Side-chain requirements of a minibinder for Asb130

A tyrosine on a helix of the Alphabaculovirus protein Asb130 offered a binder both an aromatic face to pack against and a hydroxyl for hydrogen bonding. It belonged to a site rich in aromatic residues, against which a helical minibinder of 86 residues was varied. All structures and binding effects described here were predicted by computation, and none was measured in the laboratory.

Target sequence: MFAFQYPVTGDYITVYFDMQNYYFYYNEIEKLLDSDSNRIKSSSKRRLVRKFKTAKFLLLADALLLLDCYTNTKPVKKFFKNSLLPVLRGYQKSYKKTL

Starting binder sequence: SEELTKKDKKAWYKFLIQLTYHVVKKGLSLEEAAKEIVKENSPEEVKYMLKAIKYGVENDPRFNERSKKLNREVYKLLKKEFKKKS

In silico complex, binder last:
Amino acid sequence: MFAFQYPVTGDYITVYFDMQNYYFYYNEIEKLLDSDSNRIKSSSKRRLVRKFKTAKFLLLADALLLLDCYTNTKPVKKFFKNSLLPVLRGYQKSYKKTL
Amino acid sequence: SEELTKKDKKAWYKFLIQLTYHVVKKGLSLEEAAKEIVKENSPEEVKYMLKAIKYGVENDPRFNERSKKLNREVYKLLKKEFKKKS
């Protein structure tokens, strides 16, 4: 399993990776959004956030949808795109070469 | 130092796949997942998994200190469960 440090707060994101999908803890992502500048955009988005909270684990697509429920999430999205995902894609590429 | 063999790399990937399944899909703790992994695999395969985890913790530059700590914990749990079955 893997951990990545979010440079803005120093908080860690744990990632479970089965070589096909990335799984994130809802609570770890939610902690990155625990700021006055990160507000839920609407009532429909709040309902979606409650659904994600119940799931405990989120696929990457759902983690990104969770970020889209909040305002001012560009730093978190940039962290995923530039720091986290390139490392995991490297593992996935190495796995495919061993098949 | 020593590079992992193709067999060791396959054991590493198999371990990650099984760990992820047990924790994410079955809702197991790391200790419970380690117990199931030892049960599901031959003793030889578990030995290769232990080797691969230890090698990664000691040598993989993609592991930061938090990743090393997490994988040391799971290594200890898997080794403990393996010794119970041997």

That tyrosine, the target's Tyr91, met a binder loop carrying Asp60, Arg62 and Phe63. The binder's first helix ran from the target's Tyr95 and Thr98, past Met19, to the strand residues Tyr16, Phe17 and Tyr23, while its fourth helix lay along the target's N-terminus. Each variant was made from, and compared with, the best design so far, termed the reference. All mutations were in the binder.

1. In simulations of the complex, the variant combining Gln18 to Leu and Phe63 to Met was predicted to bind more favorably than the starting design, and it became the reference. Position 18 made no lasting contact with the target in either form. Phe63 had packed on the target's Phe2 and Tyr91, whereas methionine only grazed Tyr91. However, the binder's Asp60 now packed on Tyr91, and its Arg62 hydrogen-bonded to the target's Ser94 and Gly90 backbone. A flexible side chain may have let the loop settle, although neither mutation was tested alone.

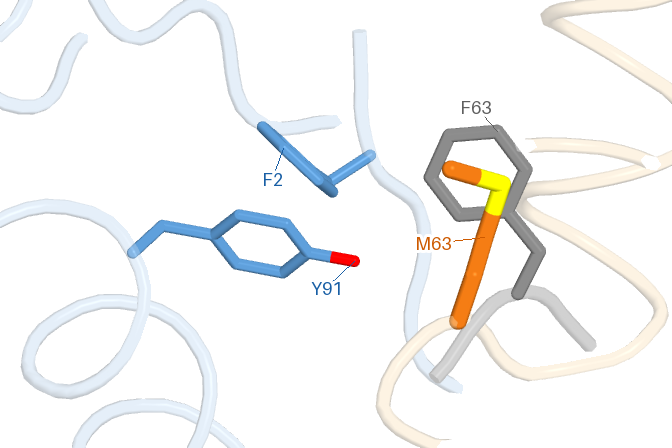
Phe63 to Met beside the target's Phe2 and Tyr91, with the old side chain in gray, the new in orange and target residues in blue. These views use one predicted model apiece and draw its polar contacts as dashes; only those that persist from model to model count as bonds in the text.

2. The predicted outcome for Asn64 to Ser was a wash, and the reference was retained. Both residues hydrogen-bonded from the loop to the backbone of the target's Ala3, so the shorter polar side chain apparently sufficed.

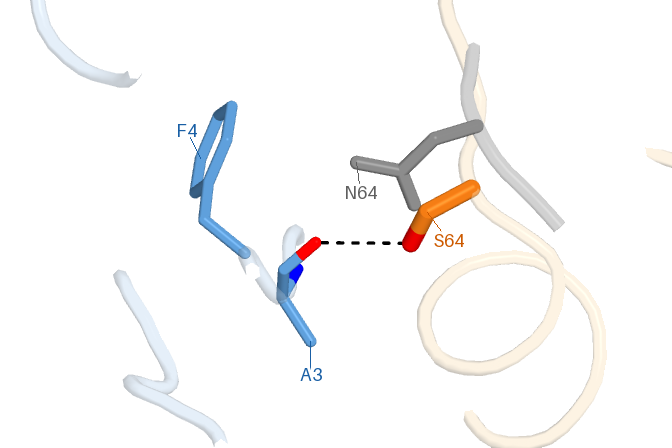
Asn64 to Ser beside the target's Ala3 and Phe4.

3. With Leu16 to Met and Ser67 to Ala, the binder was predicted to bind less tightly, and both were discarded. In the first helix, Met16 kept leucine's contact with the target's Met19 but lost Phe2. In the fourth, Ala67 lacked the hydroxyl through which serine had bonded to the target's Ala3 backbone. Either loss could have outweighed the new packing that appeared around the target's Met1.

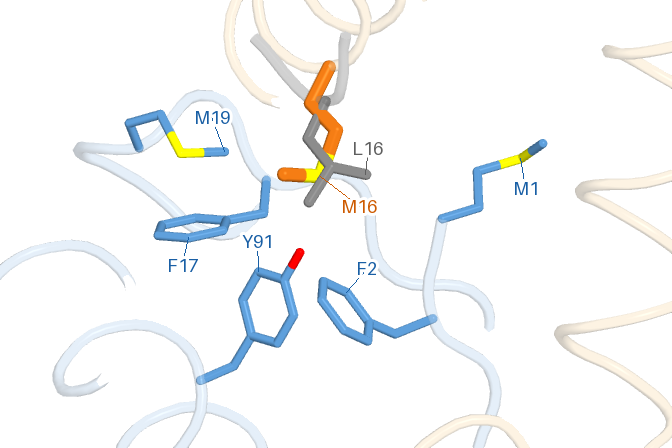
Leu16 to Met among the target's Met1, Phe2, Phe17, Met19 and Tyr91.

4. The variant carrying Leu19 to Phe, Thr20 to Ser, Lys25 to Pro and Leu30 to Ile was computed to bind far less favorably and was dropped. Ser20 preserved the hydrogen bond to the target's Phe17 backbone but lost threonine's packing on Tyr16, Phe17 and Tyr23. Pro25 left the target's Tyr23, and Ile30 withdrew from Met1, which the binder's Phe19 now reached. Proline may also have strained the first helix, but the individual effects could not be separated.

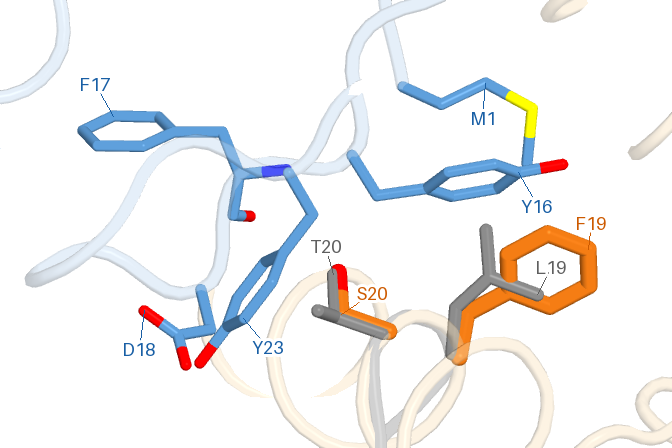
Thr20 to Ser and Leu19 to Phe near the target's Met1, Tyr16, Phe17, Asp18 and Tyr23.

5. For Glu2 to Lys together with Lys7 to Glu, the computed outcome was essentially no change, and the reference stood. Neither position, both near the binder's N-terminus, engaged the target steadily before or after the exchange of charges.

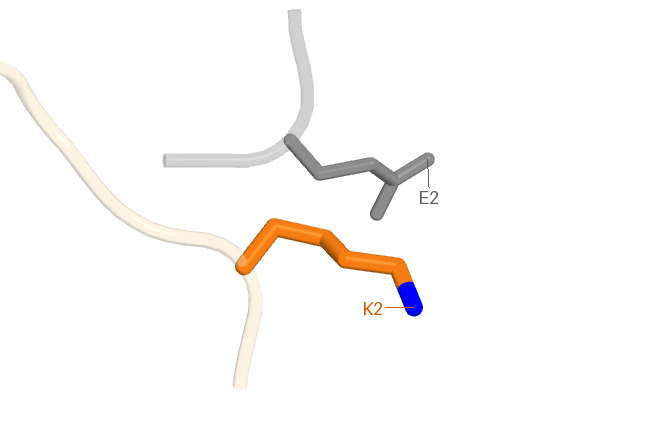
Glu2 to Lys, with no target residue close enough to be drawn.

6. With Tyr13 to Phe and Asn64 to Ser, the modelled binder appeared to bind about as tightly as the reference, which was kept. In the first helix, Phe13 gave up tyrosine's hydrogen bond to the target's Tyr95 backbone but still packed on Met19, Tyr95 and Thr98, and also met Ser94. Ser64 again bonded to the target's Ala3. The ring at position 13 therefore seemed to matter more than its hydroxyl.

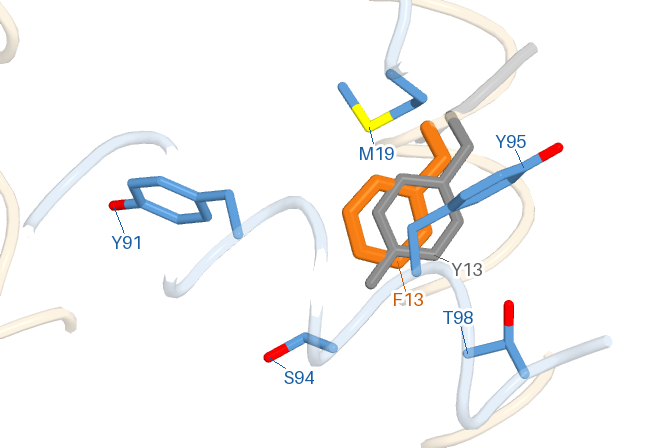
Tyr13 to Phe among the target's Met19, Tyr91, Ser94, Tyr95 and Thr98.

7. In simulations, the Lys84 to Glu variant was predicted to bind about as favorably as the reference and was not adopted. This position, late in the fourth helix, had no persistent target contact with either charge.

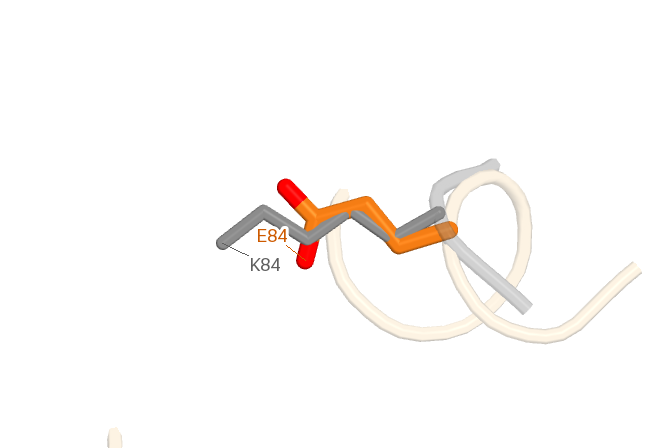
Lys84 to Glu, with no target residue near enough to appear.

8. The predicted outcome for Thr20 to Ile was a large loss, and threonine was retained. Isoleucine still packed on the target's Tyr16, Phe17, Asp18 and Tyr23, but could not hydrogen-bond to the Phe17 backbone. Along the same helix, the binder's Tyr13, Leu16 and Ile17 lost the target's Thr98, Phe2 and Asp18, respectively. The bulkier, nonpolar side chain probably left a backbone group without a partner and nudged the helix aside.

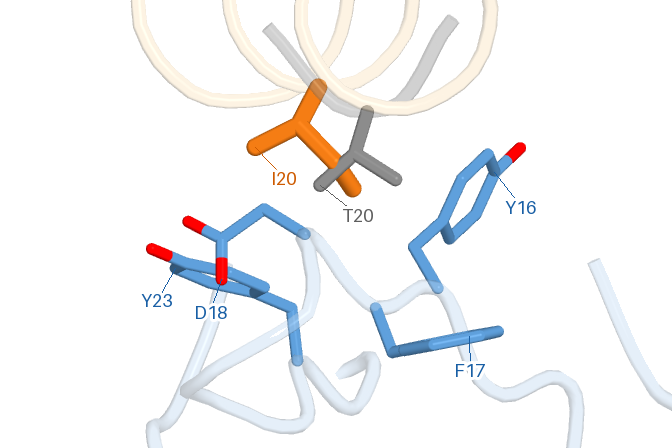
Thr20 to Ile against the target's Tyr16, Phe17, Asp18 and Tyr23.

9. With Lys10 to Glu, predicted binding was about as tight as before, leaving the reference unchanged. Both side chains merely brushed the target's Thr98, an uncharged residue unlikely to prefer either sign.

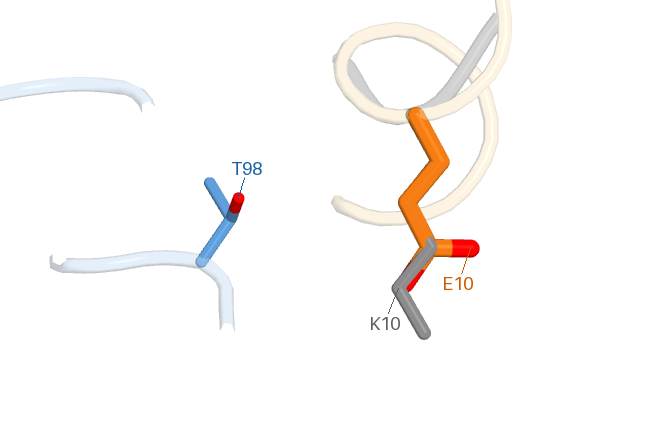
Lys10 to Glu near the target's Thr98.

10. The variant with Val23 to Ala and Asn71 to Gln was computed to bind about as favorably and was not carried forward. Alanine still touched the target's Tyr16 from the first helix, and glutamine maintained the fourth helix's hydrogen bond to the Met1 backbone. Contacts gained and lost elsewhere seemed to balance, suggesting some latitude in size at both positions.

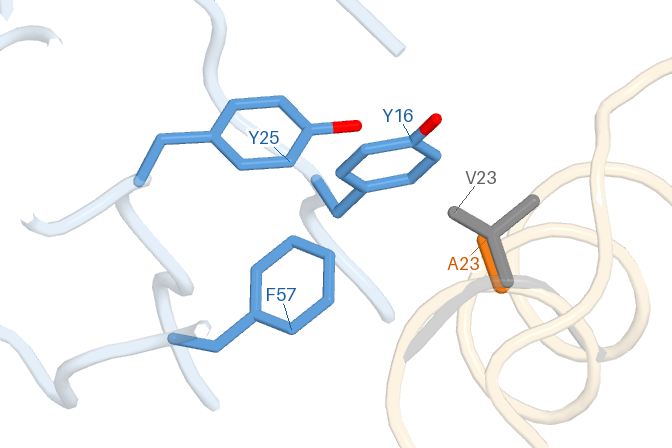
Val23 to Ala near the target's Tyr16, Tyr25 and Phe57.

11. For Tyr13 to Leu with Leu70 to Gln, the computed outcome was a large loss, and both were rejected. Leu13 packed on the target's Tyr95, Thr98 and Leu99 but lost Met19 and the backbone hydrogen bond. The binder's Leu16 left the target's Phe2 and Met19, and its Asp60 no longer bonded to Tyr91. Gln70, in the fourth helix, stayed on the target's Met1 and added a hydrogen bond to Thr14. Removal of the ring plausibly unseated the first helix, though Gln70 could have contributed.

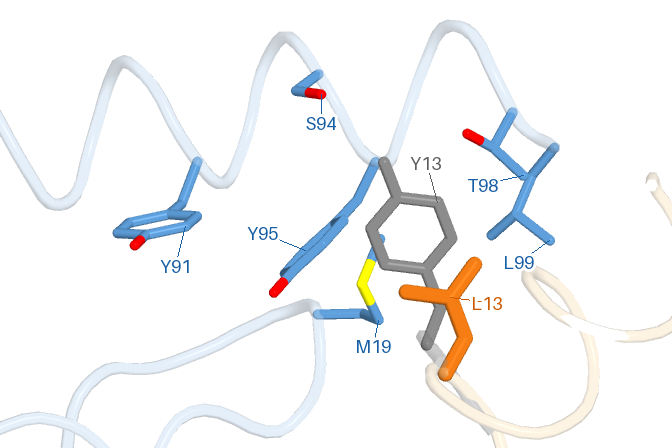
Tyr13 to Leu among the target's Met19, Tyr91, Ser94, Tyr95, Thr98 and Leu99.

12. With Tyr13 to Leu, Val23 to Tyr, Val24 to Ile and Arg62 to Tyr, the binder was predicted to bind much less tightly, and the reference stood. Here Leu13 held only the target's Met19. The new residues at 23 and 24 kept their predecessors' partners, while Tyr62 traded arginine's hydrogen bonds for packing on the target's Val87, Gly90 and Tyr91. The binder's Thr20 also lost the target's Tyr16. The result again fitted a need for a ring at 13, without isolating it.

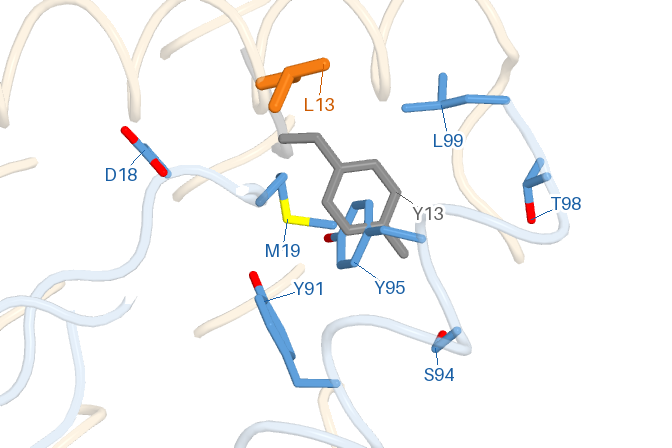
Tyr13 to Leu near the target's Asp18, Met19, Tyr91, Tyr95 and Thr98.

13. In simulations, the variant with Val24 to Met and Asn71 to Pro was predicted to bind less favorably and was set aside. The binder adopted a different pose. Val24 had packed on the target's Tyr16, Tyr23 and Phe57, whereas Met24 lay against Phe2, Tyr22, Val87, Leu88 and Tyr91. Pro71 touched the target's Met1 without asparagine's hydrogen bond. Either the longer side chain or a proline within the fourth helix might have disfavored the original arrangement.

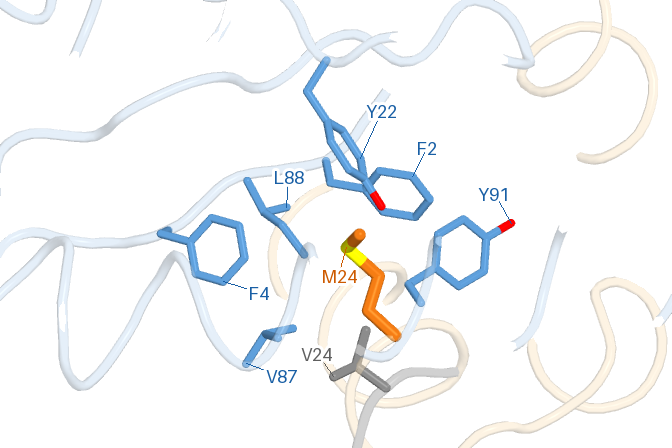
Val24 to Met near the target's Phe2, Tyr22, Val87, Leu88 and Tyr91, with the old binder laid onto the new pose.

14. The predicted outcome for Tyr13 to Asn was a loss, so tyrosine remained. Asparagine touched the target's Met19, Tyr95 and Leu99 but lost Thr98 and the Tyr95 backbone bond, and the binder's Leu16 again left the target's Phe2. Since phenylalanine had been tolerated without that bond, this single mutation pointed to the missing aromatic surface.

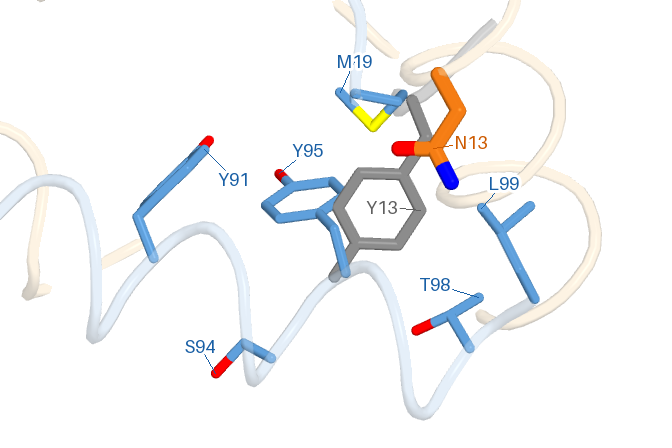
Tyr13 to Asn among the target's Met19, Tyr91, Ser94, Tyr95, Thr98 and Leu99.

15. With Lys25 to Ile, the modelled binder appeared to bind about as tightly, and the reference was kept. Lysine's packing on the target's Tyr23 disappeared, while the binder's Leu19 gained Met1. The Tyr23 contact thus seemed dispensable, and its absence was unlikely to explain variant 4 by itself.

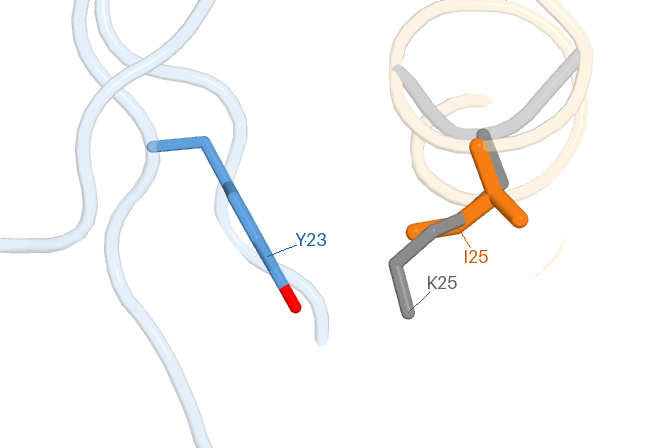
Lys25 to Ile beside the target's Tyr23.

16. The Asp60 to Glu variant was computed to bind less favorably and was discarded. Glutamate still packed on the target's Tyr91 but no longer hydrogen-bonded to it, and the binder's Leu16 lost the target's Phe2. With charge unchanged, the additional methylene probably carried the carboxylate out of position for the tyrosine hydroxyl.

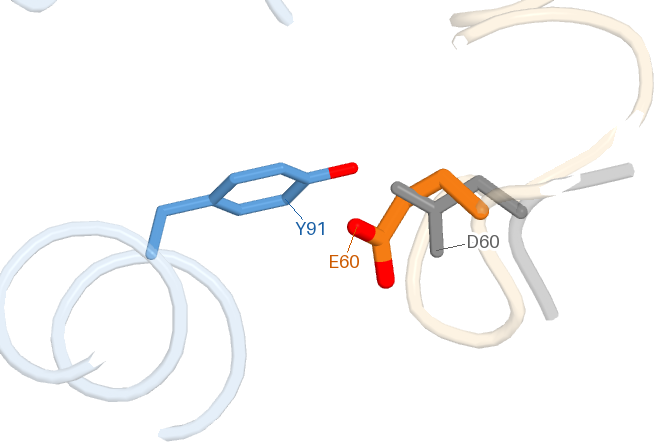
Asp60 to Glu beside the target's Tyr91.

17. For Arg62 to Lys, the computed outcome was a wash, and arginine stayed. Lysine preserved the loop's packing on the target's Tyr91 and its hydrogen bond to Ser94. It lost only the bond to the Gly90 backbone, which apparently contributed little.

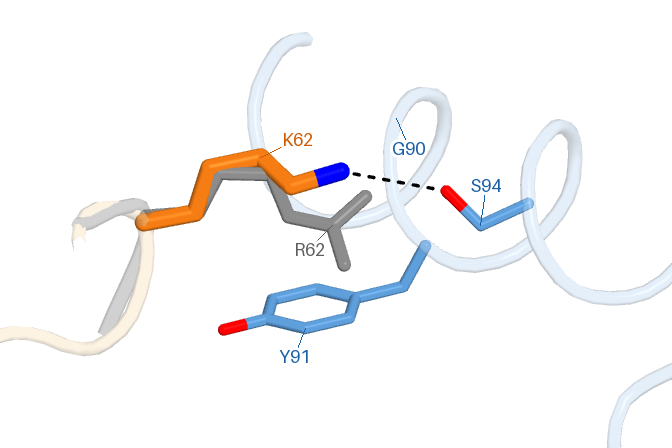
Arg62 to Lys near the target's Gly90, Tyr91 and Ser94.

18. With Trp12 to Phe, the binder was predicted to bind more tightly, and this variant became the reference. From the first helix, tryptophan had only skimmed the target's Phe2 and Tyr91, whereas phenylalanine packed on Tyr91. The binder's Lys10 replaced Lys9 against the target's Thr98, and its Tyr13 gained Ser94. Although the binder's Tyr13 and Arg62 lost their bonds to the target backbone, the smaller ring seemingly fitted well enough to compensate.

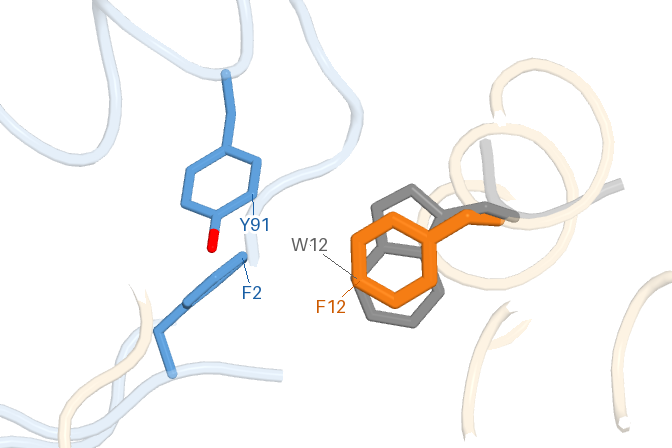
Trp12 to Phe beside the target's Phe2 and Tyr91.

19. In simulations, the variant combining Gly56 to Lys, Asn64 to Ser, Ser67 to Thr and Lys69 to Glu was predicted to bind more favorably and became the reference. Positions 56 and 69, in the third and fourth helices, made no lasting target contact. Ser64 and Thr67 kept the hydrogen bonds to the target's Ala3 backbone, and position 67 packed on Phe2 as before. The contacts did not explain the gain. Replacing a helical glycine or adding threonine's methyl might have helped, but neither was tested alone.

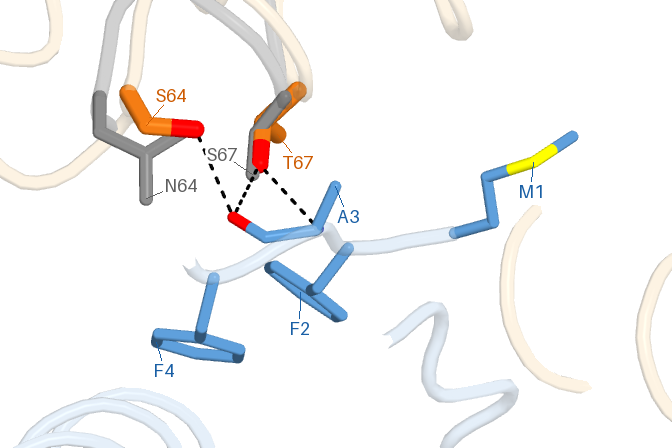
Ser67 to Thr and Asn64 to Ser along the target's Met1, Phe2, Ala3 and Phe4.

Variant 19 was the best design overall, with a confidently modelled interface and far better predicted binding than the start. It carried Trp12 to Phe, Gln18 to Leu, Gly56 to Lys, Phe63 to Met, Asn64 to Ser, Ser67 to Thr and Lys69 to Glu.

Final binder sequence: SEELTKKDKKAFYKFLILLTYHVVKKGLSLEEAAKEIVKENSPEEVKYMLKAIKYKVENDPRMSERTKELNREVYKLLKKEFKKKS

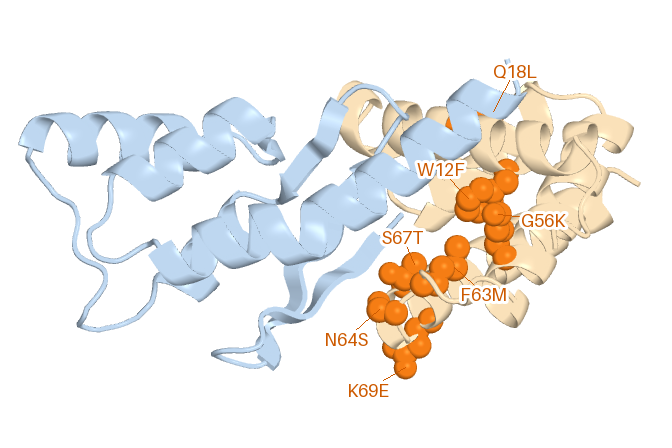
The whole final complex, with the target in pale blue, the binder in pale orange and side chains that differ from the start as orange spheres.

Taken together, the predictions favored a binder that combined close aromatic packing with short, well-placed polar side chains. Around the target's Tyr91, they favored phenylalanine at binder position 12 and aspartate at 60, with either arginine or lysine at 62. Position 13 called for an aromatic ring against the target's Met19, Tyr95 and Thr98. Threonine suited position 20, where it both packed on the target's strands and bonded to the Phe17 backbone. Leucine at 16 and valine at 24 supplied hydrophobic packing, although neither was varied alone, and loss of the contact between Leu16 and the target's Phe2 repeatedly accompanied weaker predicted binding. Along the target's N-terminal backbone, the favored designs kept hydrogen-bonding side chains at 64, 67 and 71.

The predictions argued against isoleucine at 20, glutamate at 60 and nonaromatic residues at 13 and, less directly, against proline in the contacting helices. Charge reversals at binder positions 2, 7, 10 and 84 made little predicted difference.